User: The target is the addiction module toxin RelE: MPTWKVELIPEAQNDFSSLDGSVRKRVLKQLVKLEQNPNCGDPLGNKAGINLEGYFKLYADKKRIRIIYEEVVDIIKVIAIDKREDMEVYRIALKRILSMKQD

The starting antibody Fv, with each chain numbered sequentially, is: VH: QVQLVQSGAEVKKPGASVKVSCKASGYTFTDYLINWMRQAPGQGLEWMGWINPKGGTTKYADKFQGRVTFTLDTSISTAYMELSRLRSDDTAVYYCARPVYTRYGFKSYWGQGTLVTVSS VL: DVVMTQSPLSLPVTLGQPASISCRSSQSPLSEFYYSWYHWYLQKPGQSPQLLIYKVSNRASGVPDRFSGSGSGTDFTLKISRVEAEDVGVYYCMQNLFEPYTFGQGTKLEIK

Predicted structure:
């Protein structure tokens, strides 16, 4: 069966580490699901000047947490894990993506 | 480049409190958690908790809940750990640390340690 | 709490000989992601702990290739192919997946 490796970028590892223990466990369950099926998240697009085409979101903790990720071959690269409900999580994700493309 | 520099050794009596400082330099202070550990003489390492300089949220290990407080002064890039109601078994070296995940690996920066001696 | 159990706790080794340190986690890994949160630290005499191996098997920057890490199930192993004098210190396995973050008891490596 195909399997995917879930990898958190450094900033996303900090996001995960700063979650409360019960929320962390709920996020962990969703990350495990991504290892088996990366298609369980919703595709993102270009909204309000925030272009995240090619990226996905997956909810955790009753939609209170968004997990932003991309699939690169057999790697699920997690970009952000954020509690916020507004557009801020998407701006944070874009900032991190742009930083990854620099030297 | 990245440095965590801690305050000097302290001698305290049982029942007192101690406040250890950890001054960070060489990076953006608000980007990374600060973890606190301790190590009793001749013993292993024990995690006490963390503070997030972005927003000031904290997590305390249950063993220390109610006796430890983490605080910040972001204007001078400094984290503080205060431990109250000291007992002789709180004698230890206290460390602050910042784990760093990069695209090319993981690195963990530790302060030099602060010896706190609790004796009557 | 996740308990990390090291063996041996004391490891006298002759210079140039191999060394092996074991660590067992009380938490069964439910997926490959769990292994991203298991690490090894070395505390040399008089120094702060320093990262040696991260994510089970990856050497930290500047760590010689005579150090290697592996893991399967709940069991993790640190190996030194040929012990040198600078390897003296206390070795700790550590997990930071579940709070509280926990360390093994430590393994004191000494030259015979």
């Amino acid at each position: 069966m195909p399997t995917w490796k879930v990898e958190l970028i450094p900033e996303a590892q900090n996001d995960f580490s700063s979650l409360d223990g019960s929320v962390r466990k709920r996020v962990l369950k969703q990350l495990v699901k991504l290892e088996q099926n990366p298609n369980c998240g919703d595709p993102l697009g270009n909204k309000a000047g925030i272009n995240l085409e090619g990226y996905f979101k997956l909810y955790a903790d009753k939609k209170r947490i968004r997990i932003i990720y991309e699939e690169v071959v057999d790697i699920i690269k997690v970009i952000a894990i954020d509690k916020r409900e507004d557009m801020e999580v998407y701006r944070i994700a874009l900032k991190r993506i742009l930083s990854m493309k620099q030297d | 480049q990245v440095q965590l520099v801690q305050s000097g050794a302290e001698v305290k009596k049982p029942g007192a409190s101690v406040k250890v400082s950890c001054k960070a330099s060489g990076y953006t202070f608000t980007d990374y958690l600060i973890n606190w550990m301790r190590q009793a003489p001749g013993q292993g390492l024990e995690w006490m908790g963390w503070i997030n300089p972005k927003g000031g949220t904290t997590k305390y290990a249950d063993k220390f809940q109610g006796r430890v407080t983490f605080t910040l002064d972001t204007s001078i890039s400094t984290a503080y750990m205060e431990l109250s109601r000291l007992r002789s078994d709180d004698t230890a070296v206290y460390y602050c640390a910042r784990p760093v995940y990069t695209r090319y690996g993981f690195k963990s920066y530790w302060g030099q340690g602060t010896l706190v001696t609790v004796s009557s | 709490d996740v308990v990390m159990t090291q063996s041996p706790l004391s490891l006298p080794v002759t210079l140039g000989q191999p060394a092996s340190i074991s660590c067992r986690s009380s938490q069964s890994p439910l997926s490959e992601f769990y292994y991203s949160w298991y690490h090894w630290y070395l505390q040399k005499p008089g120094q702060s702990p320093q990262l040696l191996i991260y994510k089970v098997s990856n050497r930290a920057s500047g760590v010689p290739d005579r150090f290697s890490g592996s893991g399967s199930g709940t069991d993790f192993t640190l190996k030194i192919s040929r012990v040198e004098a600078e390897d003296v210190g206390v070795y700790y396995c550590m997990q930071n997946l579940f709070e509280p973050y926990t360390f093994g008891q430590g393994t004191k490596l000494e030259i015979k």

Reply: All structures and binding effects here are computed, not measured.

User: In the first round, does light F33->T with light L97->D favour binding or disfavour it?

Reply: The pair is predicted to disfavour it strongly. Light F33 rests against target V6, L8, L28 and L31, while light L97 meets target F16 and makes a backbone hydrogen bond to R24. The variant has no reliable pose. Polar side chains probably suit this greasy surface poorly, though the two effects cannot be separated.

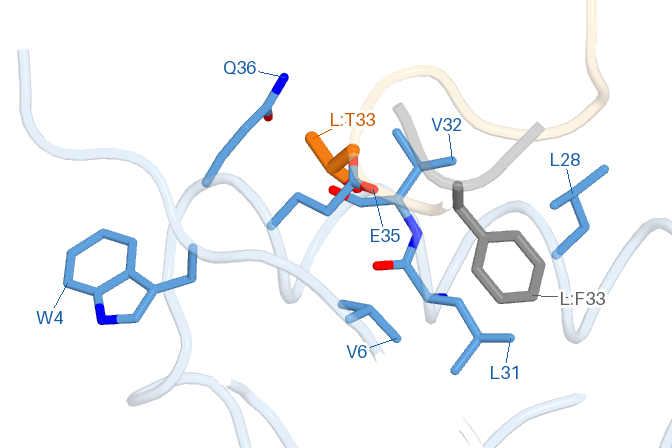
Light F33->T is overlaid on the earlier pose near target V6, L28 and L31, with the old side chain gray, the new one orange and target residues blue. These views use one predicted model apiece and draw its polar contacts as dashes; a bond that most other predictions lack is treated as absent in the text.

User: Is heavy Y32->F with light S31->N a neutral change for binding?

Reply: No, it is predicted to be very detrimental. Heavy Y32 only grazes target N14, whereas light S31 hydrogen bonds to target E35. The variant cannot be placed with confidence. The longer asparagine may fit badly where serine makes that bond, but either replacement could be responsible.

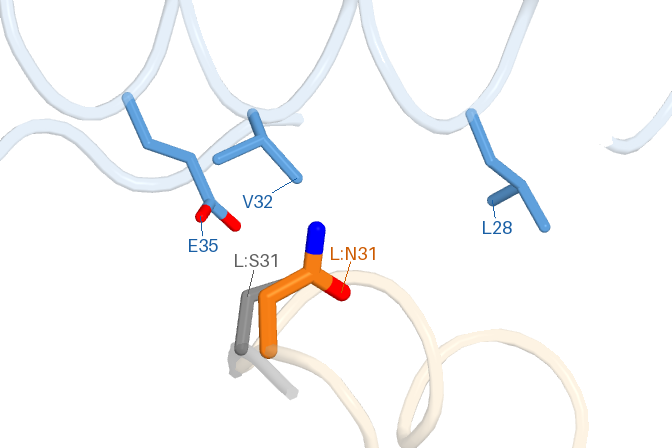
Light S31->N is shown beside target L28, V32 and E35.

User: Does heavy Y32->D with heavy R103->Y tend to improve or spoil binding?

Reply: It seems to do neither in the predictions, so the starting design remains the current lead. Heavy D32 brushes target N14 just as tyrosine does. Heavy R103 skims target P10, R96, S99 and M100, and the tyrosine replacing it settles against target E11. That closer contact brings no evident net benefit.

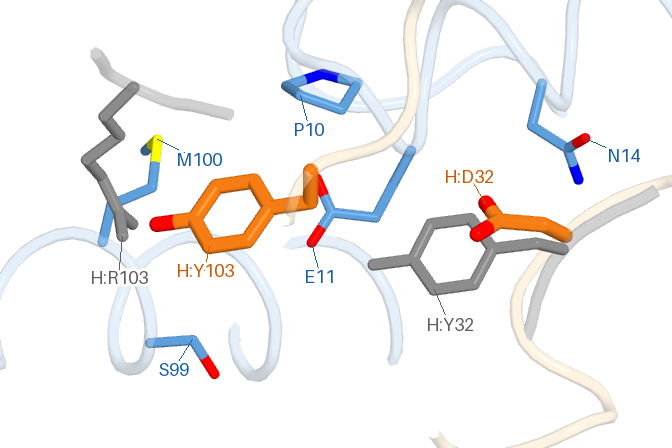
Heavy R103->Y and Y32->D appear near target P10, E11 and N14, with the old binder overlaid on the new pose.

User: Will the target be bound less tightly after heavy Y101->R and light E32->G?

Reply: Yes, far less tightly, by prediction. Heavy Y101 lies against target P10 and Q13, while light E32 hardly reaches target E35. No dependable pose emerges afterwards. Losing the aromatic ring is a plausible cause, although glycine might also loosen the light chain's CDR-L1 loop.

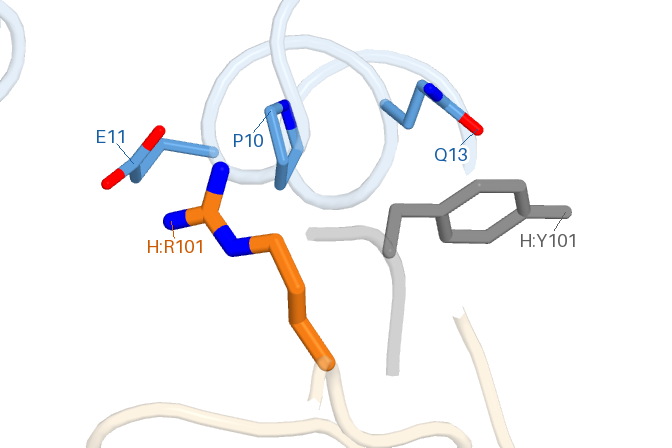
Heavy Y101->R is overlaid on the earlier pose beside target P10, E11 and Q13.

User: True or false: the light F33->L variant binds less tightly than the current lead.

Reply: False; it is predicted to bind more tightly, and becomes the current lead. Leucine keeps the contacts with target V6, L28 and L31 but gives up L8. Elsewhere, heavy Y101 gains packing against target N14. A smaller, still hydrophobic side chain may let the binder sit more comfortably where the target's strand and helix meet.

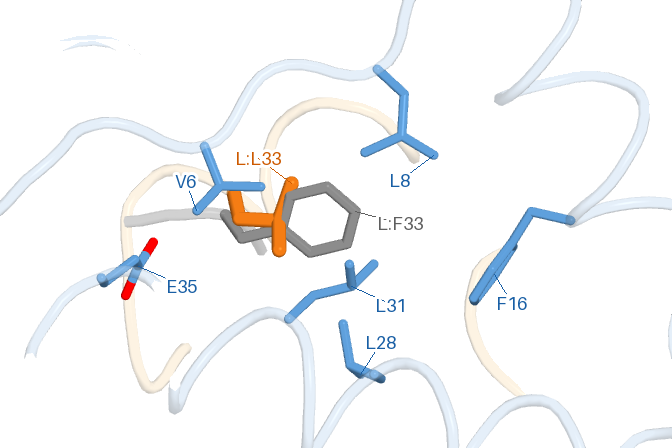
Light F33->L is shown among target V6, L8, L28 and L31.

User: Does light W37->H with light E99->K favour binding or disfavour it?

Reply: It heavily disfavours predicted binding. In the current lead, light W37, a framework residue, touches target F16. Light E99 forms a salt bridge with target R24, though it also lies near the like-charged D20. The variant's placement is uncertain. Histidine offers less hydrophobic surface and lysine could repel target R24, so both may contribute.

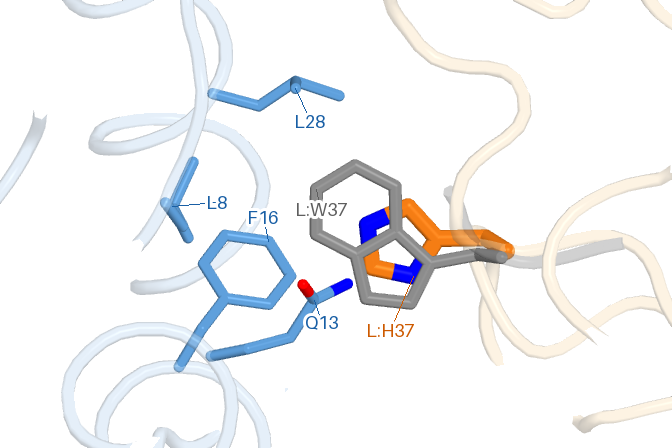
Light W37->H is overlaid on the earlier pose near target L8, Q13, F16 and L28.

User: Is heavy Y32->R on its own neutral as far as binding goes?

Reply: No, it is computed to be detrimental. Arginine presses against target N14, which tyrosine only brushes from CDR-H1. The contacts do not explain the loss, but they show that touching more of the target need not help.

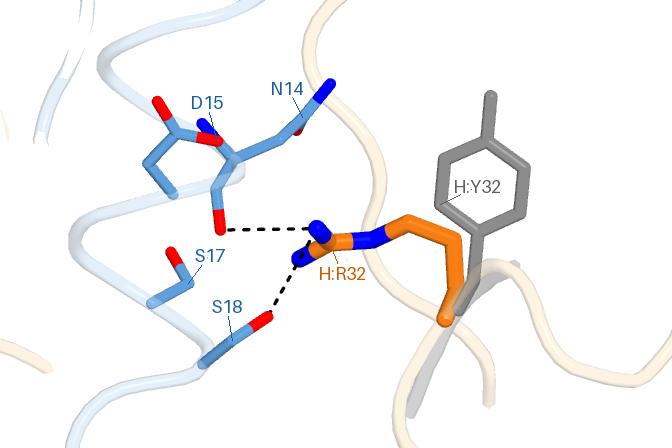
Heavy Y32->R is shown beside target N14, D15, S17 and S18.

User: Do light S31->G and light K55->F together tend to improve or spoil binding?

Reply: They are expected to spoil it badly. Light S31 hydrogen bonds to target E35, and light K55 to target Q13. The variant has no trustworthy pose, but neither new side chain could make such a bond. These polar links may therefore matter, though this round cannot say which matters more.

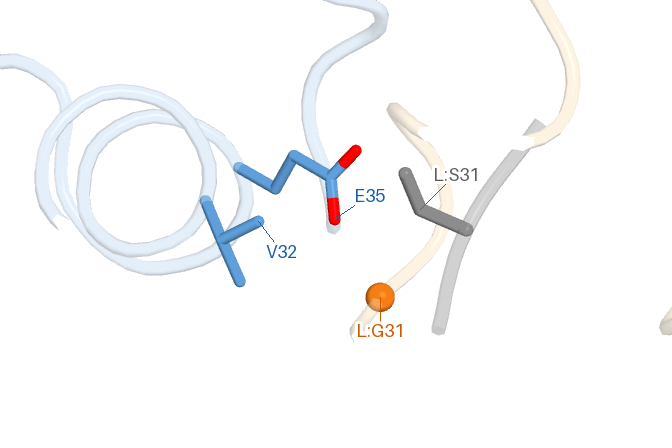
Light S31->G is shown next to target V32 and E35.

User: Will the target be held less tightly after heavy Y101->I and light L33->H?

Reply: Yes, the modelled binding is much weaker. Heavy Y101 covers target P10, Q13 and N14, with a backbone hydrogen bond to N14, and light L33 nestles among target V6, L28 and L31. No clear arrangement is found for the variant. Removing a broad ring at one site and adding polarity at the other could both be costly.

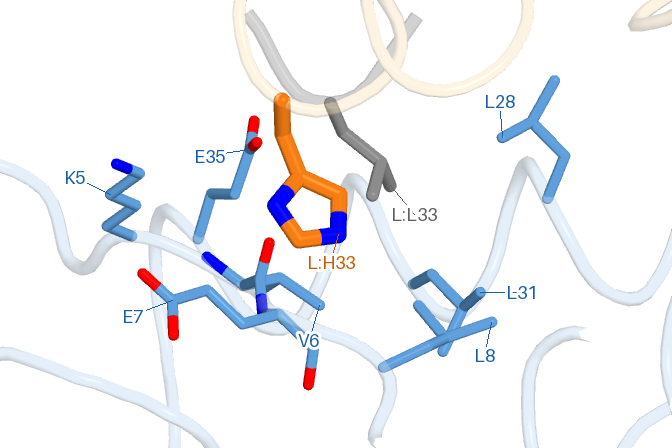
Light L33->H is overlaid on the earlier pose near target V6, L8, L28 and L31.

User: True or false: the variant with heavy Y32->S and light L97->Y binds less tightly than the current lead.

Reply: True, it is predicted to bind less tightly. Heavy S32 loses the faint touch on target N14. Light Y97 keeps leucine's contacts with target F16 and L28 and adds a backbone hydrogen bond to R24, but neighbouring light F98 comes away from target L28. The larger ring may disturb CDR-L3, although the serine could share the blame.

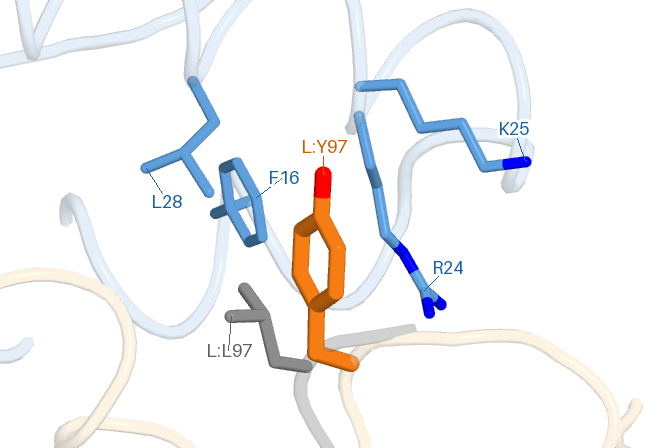
Light L97->Y is shown among target F16, R24, K25 and L28.

User: Does heavy Y32->N with heavy R103->D favour binding or disfavour it?

Reply: It favours predicted binding, and both replacements join light L33 in the current lead. Heavy N32 turns a glancing contact with target N14 into a hydrogen bond. Heavy position 103 loses its salt bridge to the target's own D103 and now just skims target P10.

Elsewhere, light L33 gains target V32 and a backbone hydrogen bond to E35, light W37 reaches target L8, and light E99 is no longer close to target D20. Heavy Y101 loses its hold on target N14. Asparagine's hydrogen bond is a plausible benefit, but neither replacement is tested alone.

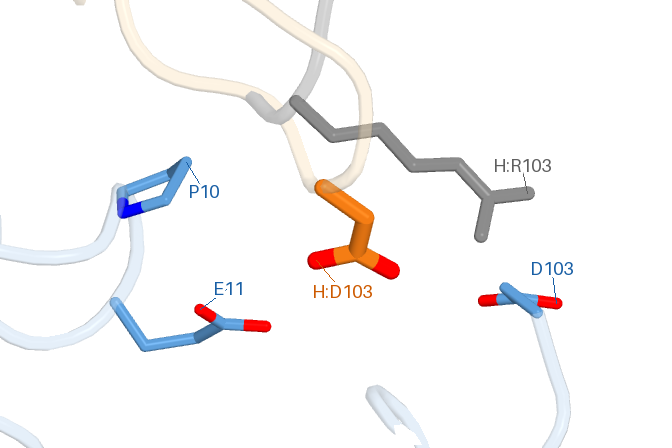
Heavy R103->D is shown with target P10, E11 and D103.

User: Is light L33->I with light L97->V a neutral change?

Reply: No, it is highly detrimental to computed binding. Between them, the two leucines contact target V6, F16, L28, L31 and V32, with backbone hydrogen bonds to E35 and R24. The variant cannot be reliably positioned. Both replacements are hydrophobic but branch nearer the backbone, which suggests that shape matters at one or both sites.

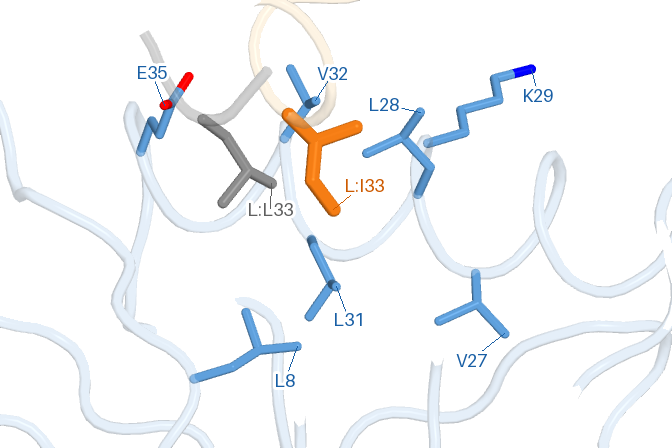
Light L33->I is overlaid on the earlier pose near target L28, L31, V32 and E35.

User: Would heavy P99->L with heavy D103->R tend to improve or spoil binding?

Reply: It is predicted to improve it, and this variant becomes the current lead. Heavy P99 grazes target N14, whereas the leucine has no steady target contact. The restored heavy R103 trades a faint touch on target P10 for the salt bridge with target D103.

Heavy Y101 regains its packing and backbone hydrogen bond with target N14. Light L30 takes over target V32 from light S31 and L33, and light L33 loses its bond to target E35. Removing proline may let CDR-H3 settle differently, but that cannot be separated from the returning charge.

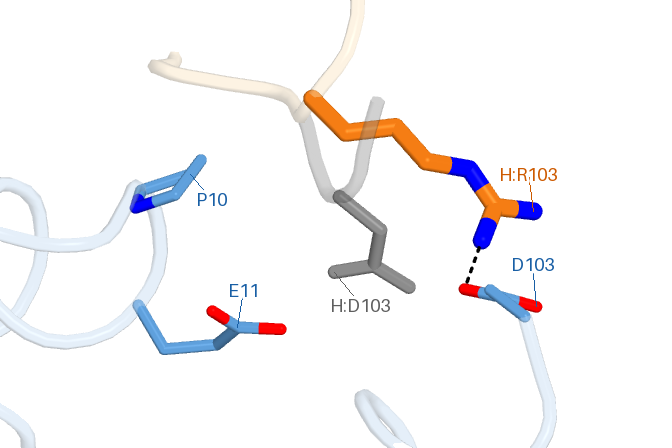
Heavy D103->R is shown with target P10, E11 and D103.

User: Will the target be bound less tightly after light Y34->R?

Reply: Yes, less tightly, as modelled. Light Y34 leans on target L28, which arginine scarcely reaches. Light W37 also loses target L28, and light E99 ends up near the like-charged target D20. An aromatic ring probably covers this leucine better than a flexible, charged side chain can.

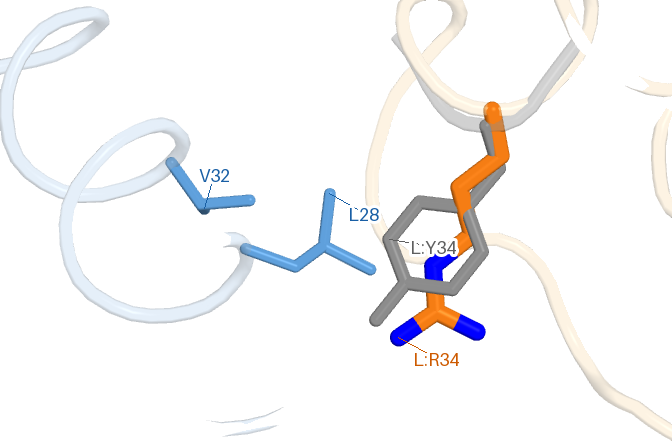
Light Y34->R is shown beside target L28 and V32.

User: True or false: the heavy Y101->L variant binds less tightly than the current lead.

Reply: True, and by a wide predicted margin. Leucine still meets target P10 and Q13, but lacks tyrosine's packing and backbone hydrogen bond with N14. Heavy L33 also loses target S17, and light W37 loses target L28. This lone replacement suggests that the tyrosine helps seat both chains against the target.

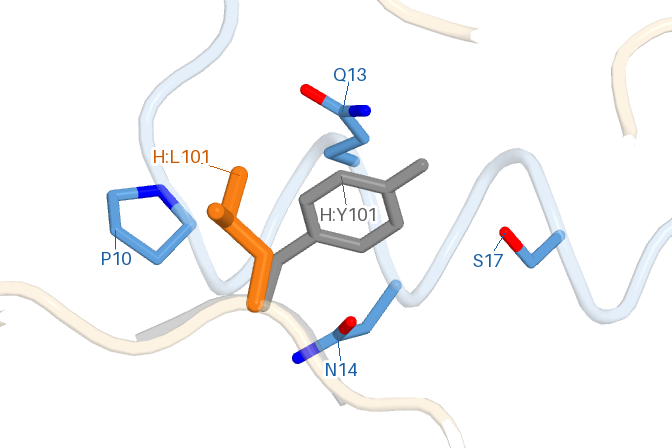
Heavy Y101->L is shown near target P10, Q13, N14 and S17.

User: Does heavy T102->W with light L33->Y favour binding or disfavour it?

Reply: It is predicted to disfavour it sharply. Heavy T102 only skims target P10, while light L33 fits against target V6, L28 and L31. The variant yields no convincing pose. Either larger ring could crowd the interface, and tyrosine would also bring a hydroxyl to a hydrophobic patch.

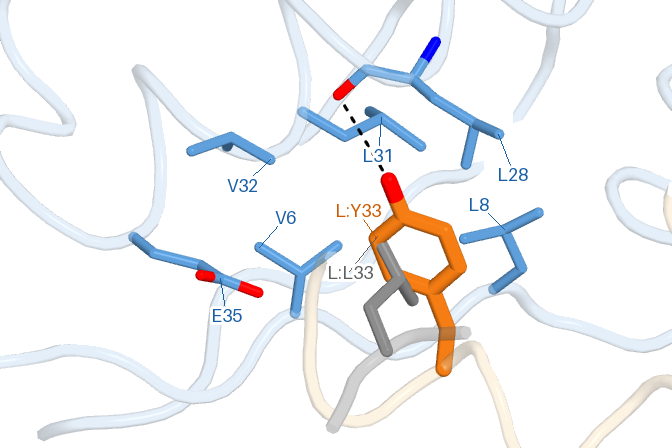
Light L33->Y is shown among target V6, L8, L28 and L31.

User: Which design comes out best overall?

Reply: The one carrying light F33->L, heavy Y32->N and heavy P99->L, with heavy position 103 back at arginine. It has a confidently modelled interface and is predicted to bind far better than the start.

Its sequence is: VH: QVQLVQSGAEVKKPGASVKVSCKASGYTFTDNLINWMRQAPGQGLEWMGWINPKGGTTKYADKFQGRVTFTLDTSISTAYMELSRLRSDDTAVYYCARLVYTRYGFKSYWGQGTLVTVSS VL: DVVMTQSPLSLPVTLGQPASISCRSSQSPLSELYYSWYHWYLQKPGQSPQLLIYKVSNRASGVPDRFSGSGSGTDFTLKISRVEAEDVGVYYCMQNLFEPYTFGQGTKLEIK

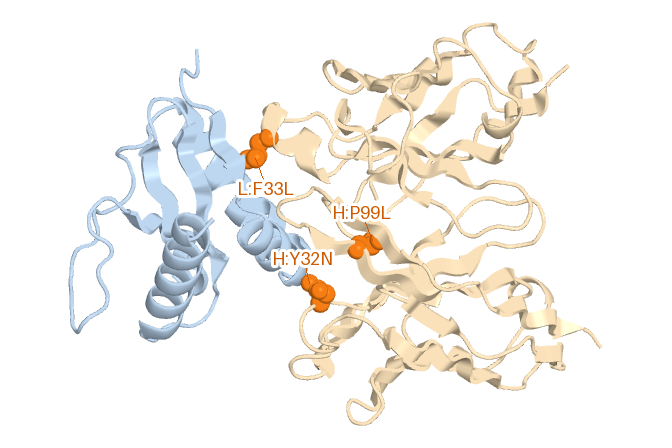
The whole final complex is shown with the target pale blue, the binder pale orange and side chains that differ from the start as orange spheres.

User: What does this target want from a binder?

Reply: The predictions favour well-fitted hydrophobic cover over target V6, L8, F16, L28 and L31, supplied by light L33, Y34, W37, L97 and F98, plus heavy Y101 across target P10, Q13 and N14. Single replacements give the clearest preferences: leucine over phenylalanine at light 33, tyrosine over arginine at light 34, and especially tyrosine over leucine at heavy 101.

Around that core, the favoured design pairs light S31 with target E35, light K55 with target Q13, light E99 with target R24, and heavy R103 with target D103. Support for these, and for heavy N32 and L99, comes only from paired replacements.

The predictions argue against arginine at heavy 32 and against losing the rings at heavy 101 or light 34. With less certainty about each position, they also discourage polar, beta-branched or bulkier replacements for the leucines at light 33 and 97.